Engineer: The target is the bacterial transcriptional regulator DevR (DosR): MLIFVKDPTTPITVAVVNDYPIVVAGVAHLLASDPRITVVEHAANTTPRSRVDIALFDTFAAGDHLENDVIPLLEAPYIGKVIIYSWDPQDAHARQAMALGAAGFLDKRISAEQLADALISIHTGKHTHIQAPDHTTPGVKKWPGQTAGLSPREAEVVALITQGFTNDQIAQSCYLSINSVKSYIRSAYRKMGVERRSQAVLWGIQNGMQPQTIRTSI

The starting design is a 66-residue minibinder: DFEDELKKFSKKQKLYILSVLIRQSKYEYLKVRDAYIKEGSNDFEKLKEAKDEVMYYQRLYERVMR

Predicted structure:
């Protein structure tokens, strides 16, 4: 029986999978400069169609819905490995993902270099759960808006606002009630010093929340 | 002033910002219009204000395009 083995010198192929149809997390941009990795597909709230070495599941929140989002990816025979990329710091969600069969759980607070290295390490057979370094580590990137006091969830909500999402769309994307979304917005606006949604959009662009170029199948 | 703040951005950023605000204001206009037509709201001034906001961002968008 012939076994086709991918040439180890070719770039690792990645499909970026988001849990929201129009959200583009910055992960494709973070990886674009690394020649060892090629993002070949972007799939929002659906299973990618391309044969890929890695499906990177880019989520705002893991939670009770993690199983529903991850199992279809794990069951796809054309996806090599599934990796979760999340702001969620809870070890319980990482253990759940690994128990389901995910090959890694990566904190969105890690640097672009750490992300690329982790993808390569996992592709070569290592199982990895990387939590962000502590906040005193020099050079560690955090989330946009942290210096204004935004929590990770508030920053994601403001990023969605900057992309034109309605409160209903944010609630659906983040698996939150509409009242929780409104509460996050009120808290974020106070911290940002803005009163209107138009001001929040301007603020988001000025503070690194501008969406990156969206790429579909390459 | 919104327009003064908008001047700080590149042309490409301005068009993006305005496209977002057009979409958001259209969504709000449709909600207000549905309340007015289907649910018996008599608040015509709210409907007019919502429509005027859509037109405001659309005119700015066209001005930036030129």
């Amino acid at each position: 029986m012939l076994i086709f083995v991918k040439d180890p010198t070719t770039p690792i192929t990645v499909a970026v999978v988001n849990d929201y149809p129009i959200v583009v997390a910055g992960v494709a941009h973070l990886l674009a400069s690394d020649p060892r990795i090629t993002v070949v597909e972007h799939a929002a709230n659906t299973t990618p169609r391309s044969r890929v070495d890695i499906a990177l599941f880019d989520t705002f929140a893991a939670g009770d819905h993690l199983e529903n989002d991850v199992i279809p990816l794990l069951e796809a025979p054309y996806i090599g490995k599934v990796i979760i990329y999340s702001w969620d710091p809870q070890d319980a969600h990482a253990r759940q993902a690994m128990a389901l069969g995910a090959a890694g759980f990566l904190d969105k607070r890690i640097s672009a270099e750490q992300l690329a290295d982790a993808l390569i390490s996992i592709h070569t057979g290592k199982h990895t759960h990387i939590q962000a370094p502590d906040h005193t580590t020099p050079g560690v990137k955090k989330w946009p808006g942290q210096t204004a006091g935004l929590s990770p969830r508030e920053a994601e909500v403001v990023a969605l606002i900057t992309q034109g999402f309605t409160n209903d769309q944010i609630a659906q994307s983040c698996y939150l009630s509409i009242n929780s979304v409104k509460s996050y917005i009120r808290s974020a606006y106070r911290k940002m010093g803005v009163e209107r949604r138009s001001q929040a959009v301007l603020w988001g662009i000025q503070n690194g929340m501008q969406p990156q170029t969206i790429r579909t199948s390459i | 002033d919104f327009e003064d703040e908008l001047k700080k951005f590149s042309k490409k950023q301005k068009l993006y910002i305005l496209s977002v605000l057009i979409r958001q204001s259209k969504y709000e206009y449709l909600k207000v219009r549905d309340a007015y037509i289907k649910e018996g709201s008599n608040d015509f001034e709210k409907l007019k204000e919502a429509k005027d906001e859509v037109m405001y961002y659309q005119r700015l968008y066209e001005r930036v395009m030129r």

Where do they meet?

Analyst: The structures and binding effects here are computed predictions, not experimental results. The binder covers two target stretches, around I161 to Q169 and R196 to P211, so every three-digit position belongs to the target.

Binder residues F2 in helix 1, F9 in the following loop, and Q13, Y16, I17, V20 and L21 in helix 2 cover a hydrophobic patch built around V201, L202 and I205. Helix 2 also supplies hydrogen bonds: Y16, R23 and Q24 reach the backbone of T162, Q163 and I161, respectively, and Y27 reaches D168.

Engineer: What does the first trial, K12E+Q24H, do?

Analyst: It is expected to enhance affinity, and the variant becomes the parent sequence, the best design so far and the base for further mutations. H24 trades glutamine's bond to the I161 backbone for one to R197, against which it also rests. Position 12 has no stable target contact either way, so H24 is the likelier contributor, though its effect is not isolated.

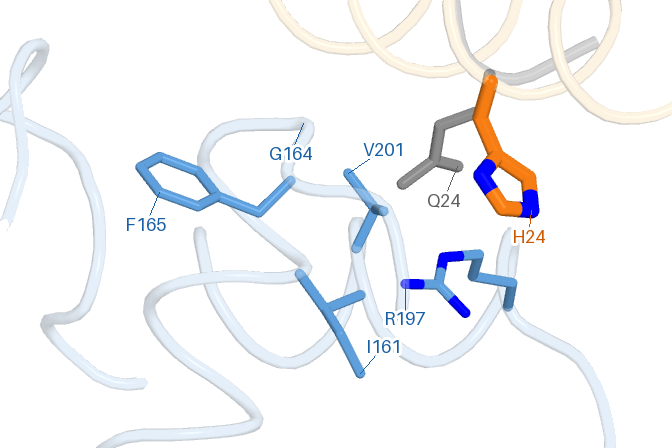
Q24H, with the old side chain gray, the new one orange, and target residues including I161, G164 and R197 blue. These views use one predicted model apiece and draw its polar contacts as dashes; some don't hold up in repeat predictions, and the text doesn't count them.

Engineer: How about F9Y+I17L?

Analyst: The pair is predicted to destabilize the complex greatly. In the parent sequence, F9 and I17 both lie against L202 and I205. The variant cannot be placed reliably, so it is only an inference that this patch dislikes an added hydroxyl or different branching.

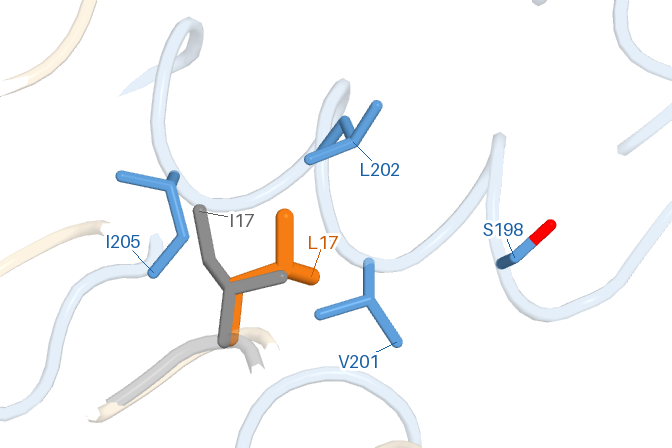
I17L, overlaid on the parent sequence's pose, beside target V201, L202 and I205.

Engineer: And F2H+Y16V?

Analyst: It is expected to reduce affinity sharply. F2 normally covers S198 and L202, while Y16 bonds to the T162 backbone and touches I205, P211 and I214. No trustworthy binding mode emerges, but valine has neither tyrosine's reach nor its hydroxyl.

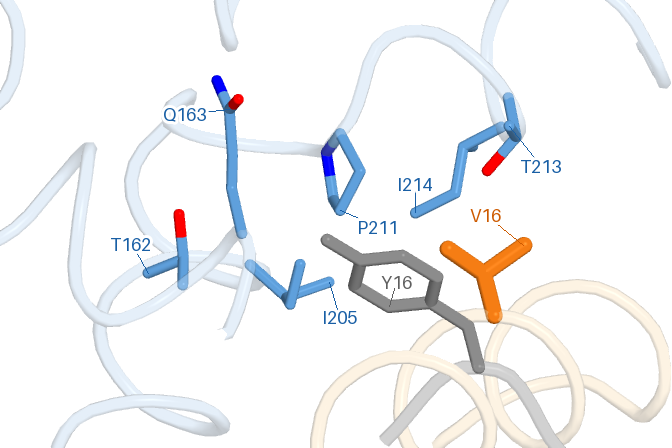
Y16V with target T162, I205, P211 and I214.

Engineer: What happens with F9S+Y57I?

Analyst: Strong destabilization is predicted. Serine only grazes L202 and Q206 and no longer meets I205, probably leaving hydrophobic surface uncovered. In helix 3, position 57 loses its faint touch on S198. Binder E5 gains contact with L202, while V20 leaves G164.

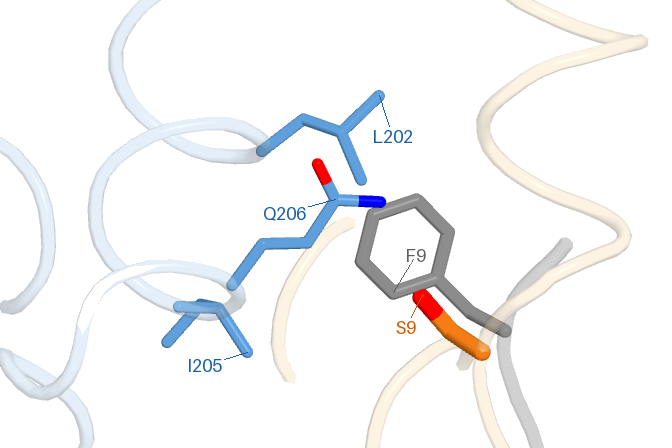
F9S facing target L202, I205 and Q206.

Engineer: What about R23L+K26A?

Analyst: This is expected to reduce affinity. Leucine rests on G164, but its side chain cannot replace arginine's hydrogen bond to the Q163 backbone, which may explain the loss. Position 26 has no lasting contact before or after.

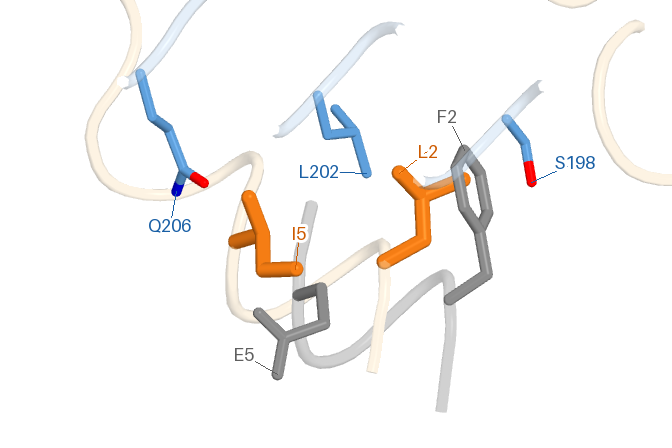
F2L+E5I near target S198, L202 and Q206.

Analyst: That pair, F2L+E5I, is a separate trial preceding R23L+K26A, and is predicted to destabilize the complex severely. It replaces the ring lying on S198 and L202 and a glutamate that just brushes L202. The variant's placement is uncertain, so new contacts cannot explain it.

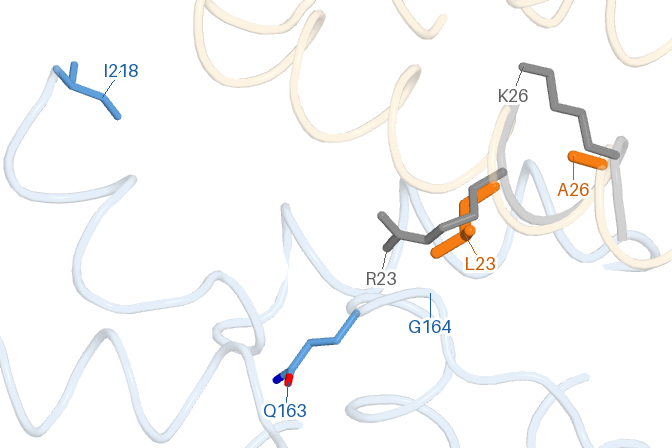
R23L+K26A near target Q163 and G164.

Engineer: How does Y27L+Y57Q fare?

Analyst: A large reduction in affinity is expected. L27 stays against T166 but loses the bond to D168, and Q57 drops the light S198 contact, although V20 gains Q163. Either mutation could be responsible.

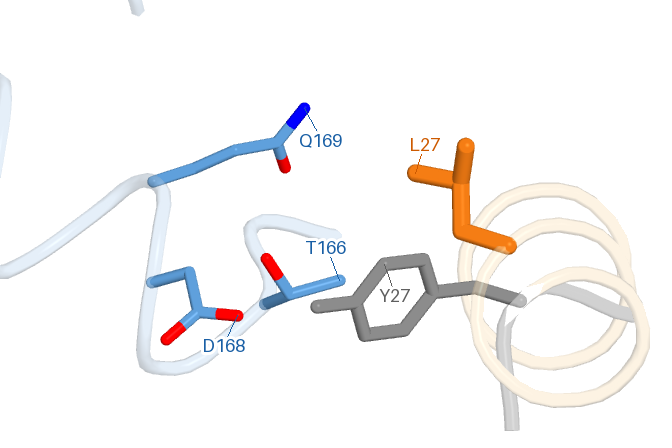
Y27L beside target T166, D168 and Q169.

Engineer: And F9H+R23Q?

Analyst: These mutations are predicted to destabilize the complex substantially. H9 keeps only Q206, giving up L202 and I205, and binder Q13 also leaves I205. Q23 bonds to the G164 backbone and E53 forms a salt bridge with R196, but these polar contacts apparently cannot offset the lost hydrophobic packing.

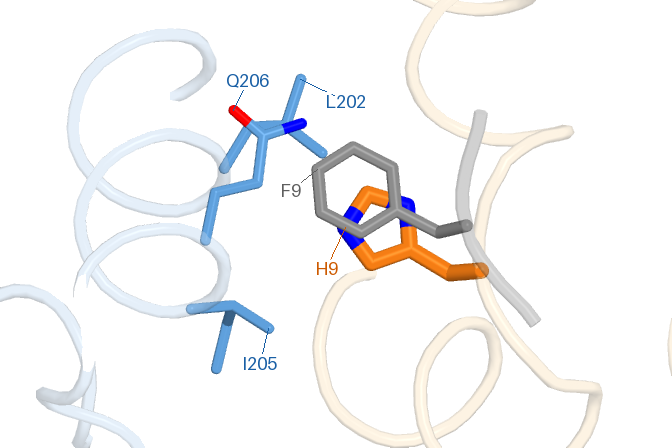
F9H with target L202, I205 and Q206.

Engineer: What of F9H+Y16H?

Analyst: It is expected to reduce affinity greatly. Both original rings touch I205, and the variant has no dependable pose. Histidine is smaller and more polar than phenylalanine, suggesting that aromatic character alone is insufficient here.

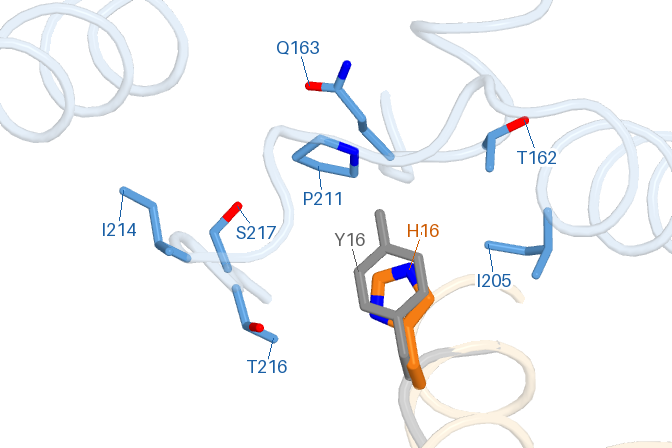
Y16H among target T162, I205, P211 and I214.

Engineer: What does F2Q+F9I give?

Analyst: Marked destabilization is predicted. The mutations remove both phenylalanines from L202, and the binder's position becomes uncertain. Polar glutamine and branched isoleucine may be poor substitutes for broad, flat rings.

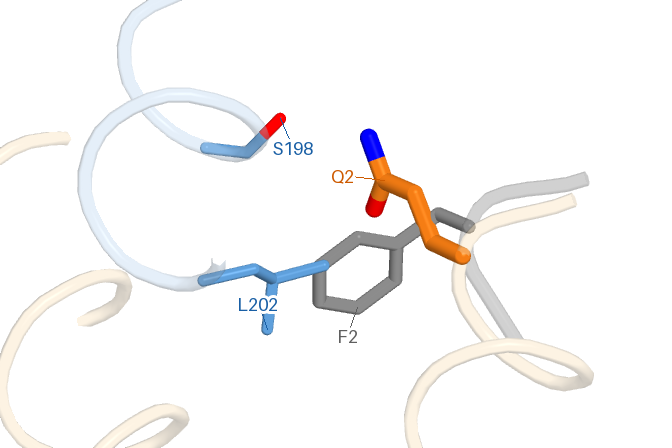
F2Q, overlaid on the parent sequence's pose, near target S198 and L202.

Engineer: And F9A+L21I?

Analyst: The pair is expected to reduce affinity. A9 loses all of phenylalanine's contacts, while I21 retains S198 and V201. Elsewhere, I17 leaves V201 and V20 leaves G164. New interactions may cushion the loss: E5 meets L202, E53 pairs with R196, and Y57 bonds to S198.

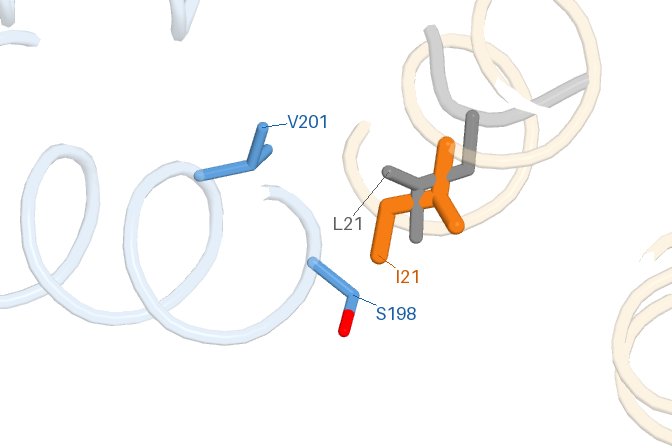
L21I against target S198 and V201.

Engineer: How does F9W+V20T turn out?

Analyst: It is predicted to destabilize the complex heavily, with no credible pose to inspect. Tryptophan may be too bulky for F9's place on L202, I205 and Q206, or threonine's hydroxyl may be unwelcome where V20 meets G164 and V201.

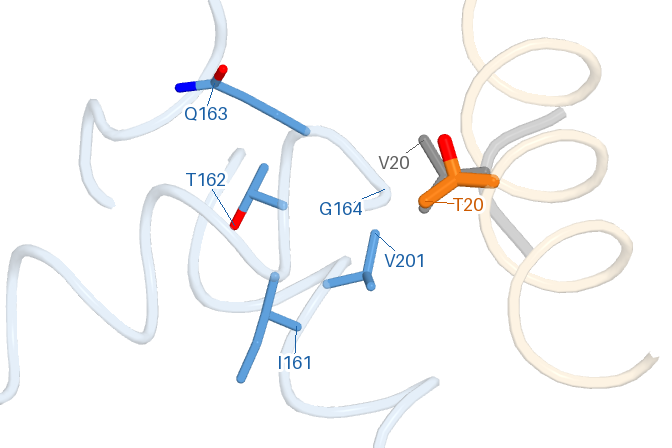
V20T near target Q163, G164 and V201.

Engineer: What about R23N+Y57L?

Analyst: Reduced affinity is expected. Neither new residue holds a target contact, so the Q163 backbone bond and the faint S198 touch disappear, and Q13 slips off I205. Asparagine is probably too short to span the gap.

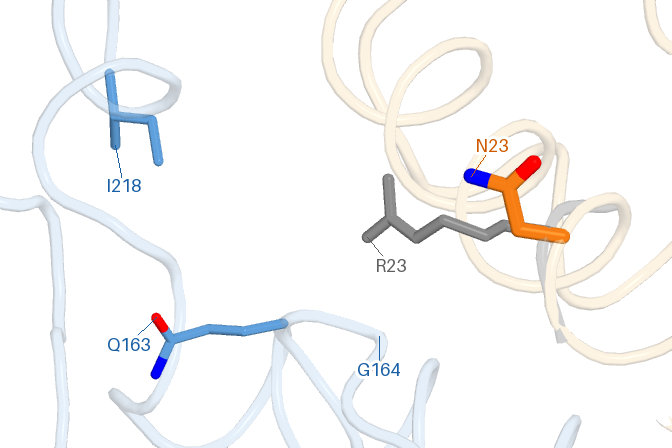
R23N beside target Q163 and G164.

Engineer: And I17V+V20R?

Analyst: This is predicted to destabilize the complex strongly. V17 keeps isoleucine's partners, but R20 leaves G164 and V201 to bond with the Q163 backbone. Binder R23 and H24 gain contacts around G164, while Y27 loses its D168 bond. A long, charged residue at position 20 plausibly disturbs how the helix sits.

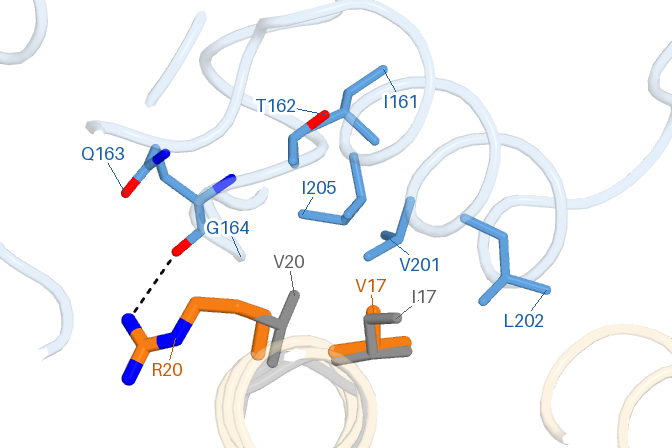
I17V+V20R with target Q163, G164, V201, L202 and I205.

Engineer: What does S19P+R23K do?

Analyst: It is predicted to stabilize the complex, and both mutations enter the parent sequence. K23 lies against G164 and bonds to its backbone, replacing arginine's bond to Q163, although I17 loses V201 and V20 loses G164. Lysine may fit this backbone edge better. Position 19 has no stable target contact, but proline can bend a helix, so it could contribute indirectly.

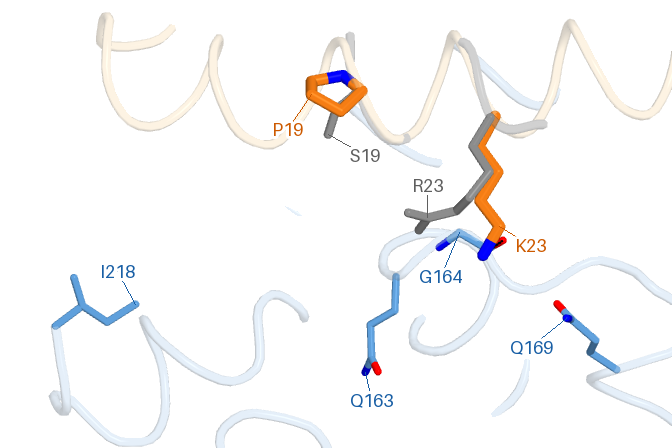
S19P+R23K near target Q163, G164 and Q169.

Engineer: How about F2L+K23R?

Analyst: It is expected to reduce affinity. L2 still touches L202, now joined by binder L6, but the restored arginine merely skims Q163 and lacks lysine's hold on G164. That fits a preference for lysine, though losing the F2 ring may also matter.

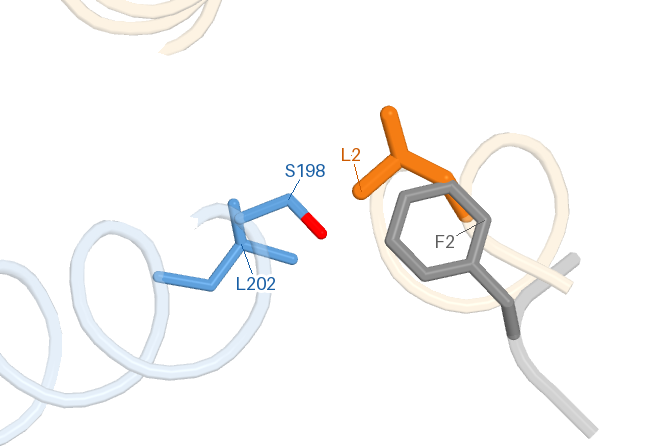
F2L beside target S198 and L202.

Engineer: And Y27Q+K31E?

Analyst: Enhanced affinity is expected, making this the new parent sequence. Q27 keeps the T166 contact without the D168 bond, so that bond appears dispensable. Position 31 has no persistent contact in either form. The contacts do not explain the gain.

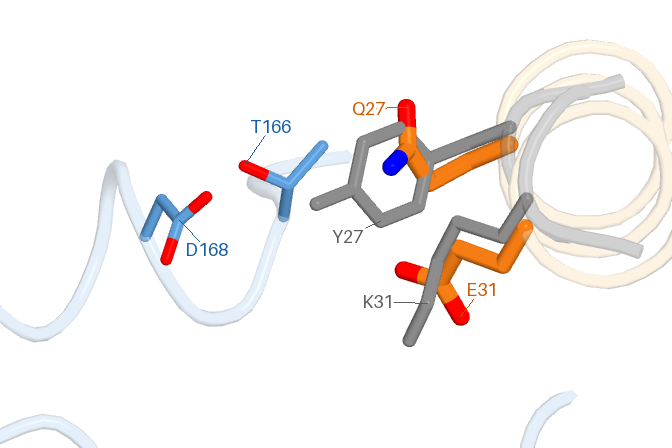
Y27Q+K31E with target T166 and D168.

Engineer: What happens with H24N+E53Q?

Analyst: The pair is predicted to destabilize the complex greatly. In the current parent sequence, H24 nestles against I161, G164 and R197, bonding to both R197 and the I161 backbone, while E53 in helix 3 forms a salt bridge with R196. The smaller N24 makes only glancing contacts, and neutral Q53 loses the bridge. K23 and Q27 also lose their packing on G164 and T166. Both mutations may contribute.

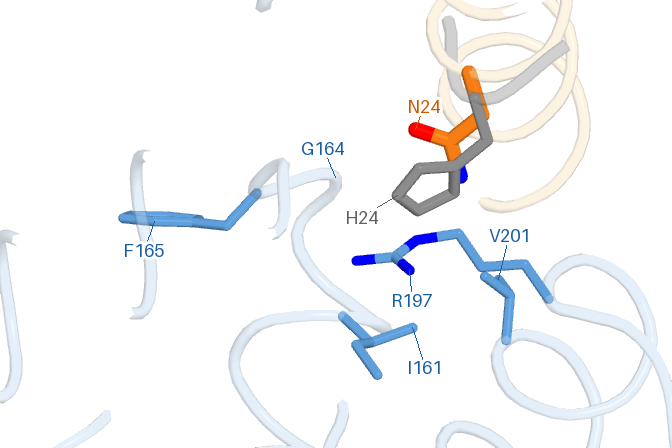
H24N among target I161, G164, R197 and V201.

Engineer: Which design is best overall?

Analyst: The one carrying K12E+S19P+R23K+Q24H+Y27Q+K31E, which has a confidently modelled interface and is expected to bind far better than the start: DFEDELKKFSKEQKLYILPVLIKHSKQEYLEVRDAYIKEGSNDFEKLKEAKDEVMYYQRLYERVMR

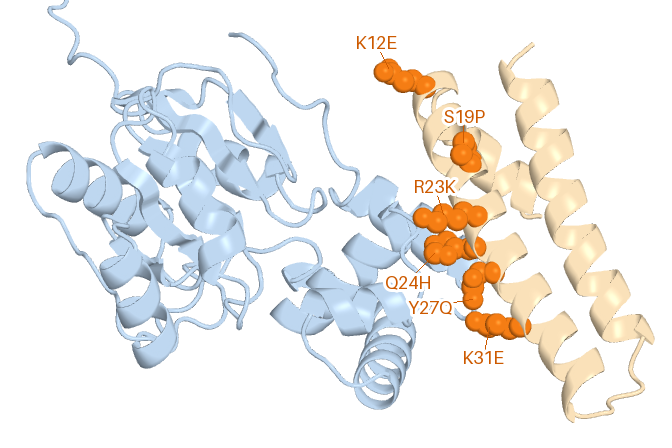
The final complex, with the target pale blue, the binder pale orange and the mutated side chains as orange spheres.

Engineer: So what does this target want from a binder?

Analyst: The predictions favor hydrophobic cover over target V201, L202 and I205: phenylalanines at binder positions 2 and 9, aliphatic I17, V20 and L21, and Y16, which combines packing with a bond to the T162 backbone. Beside that patch, they favor polar side chains of suitable reach: K23 at G164, H24 between I161 and R197, Q27 on T166, and acidic E53 opposite R196.

They disfavor replacing F2, F9 or Y16, putting a polar or charged residue at position 20, and shortening position 23 or 24 to asparagine. Every variant that replaces Y57 also fares worse, despite its marginal contact. Because all mutations come in pairs, each single-position preference remains an inference.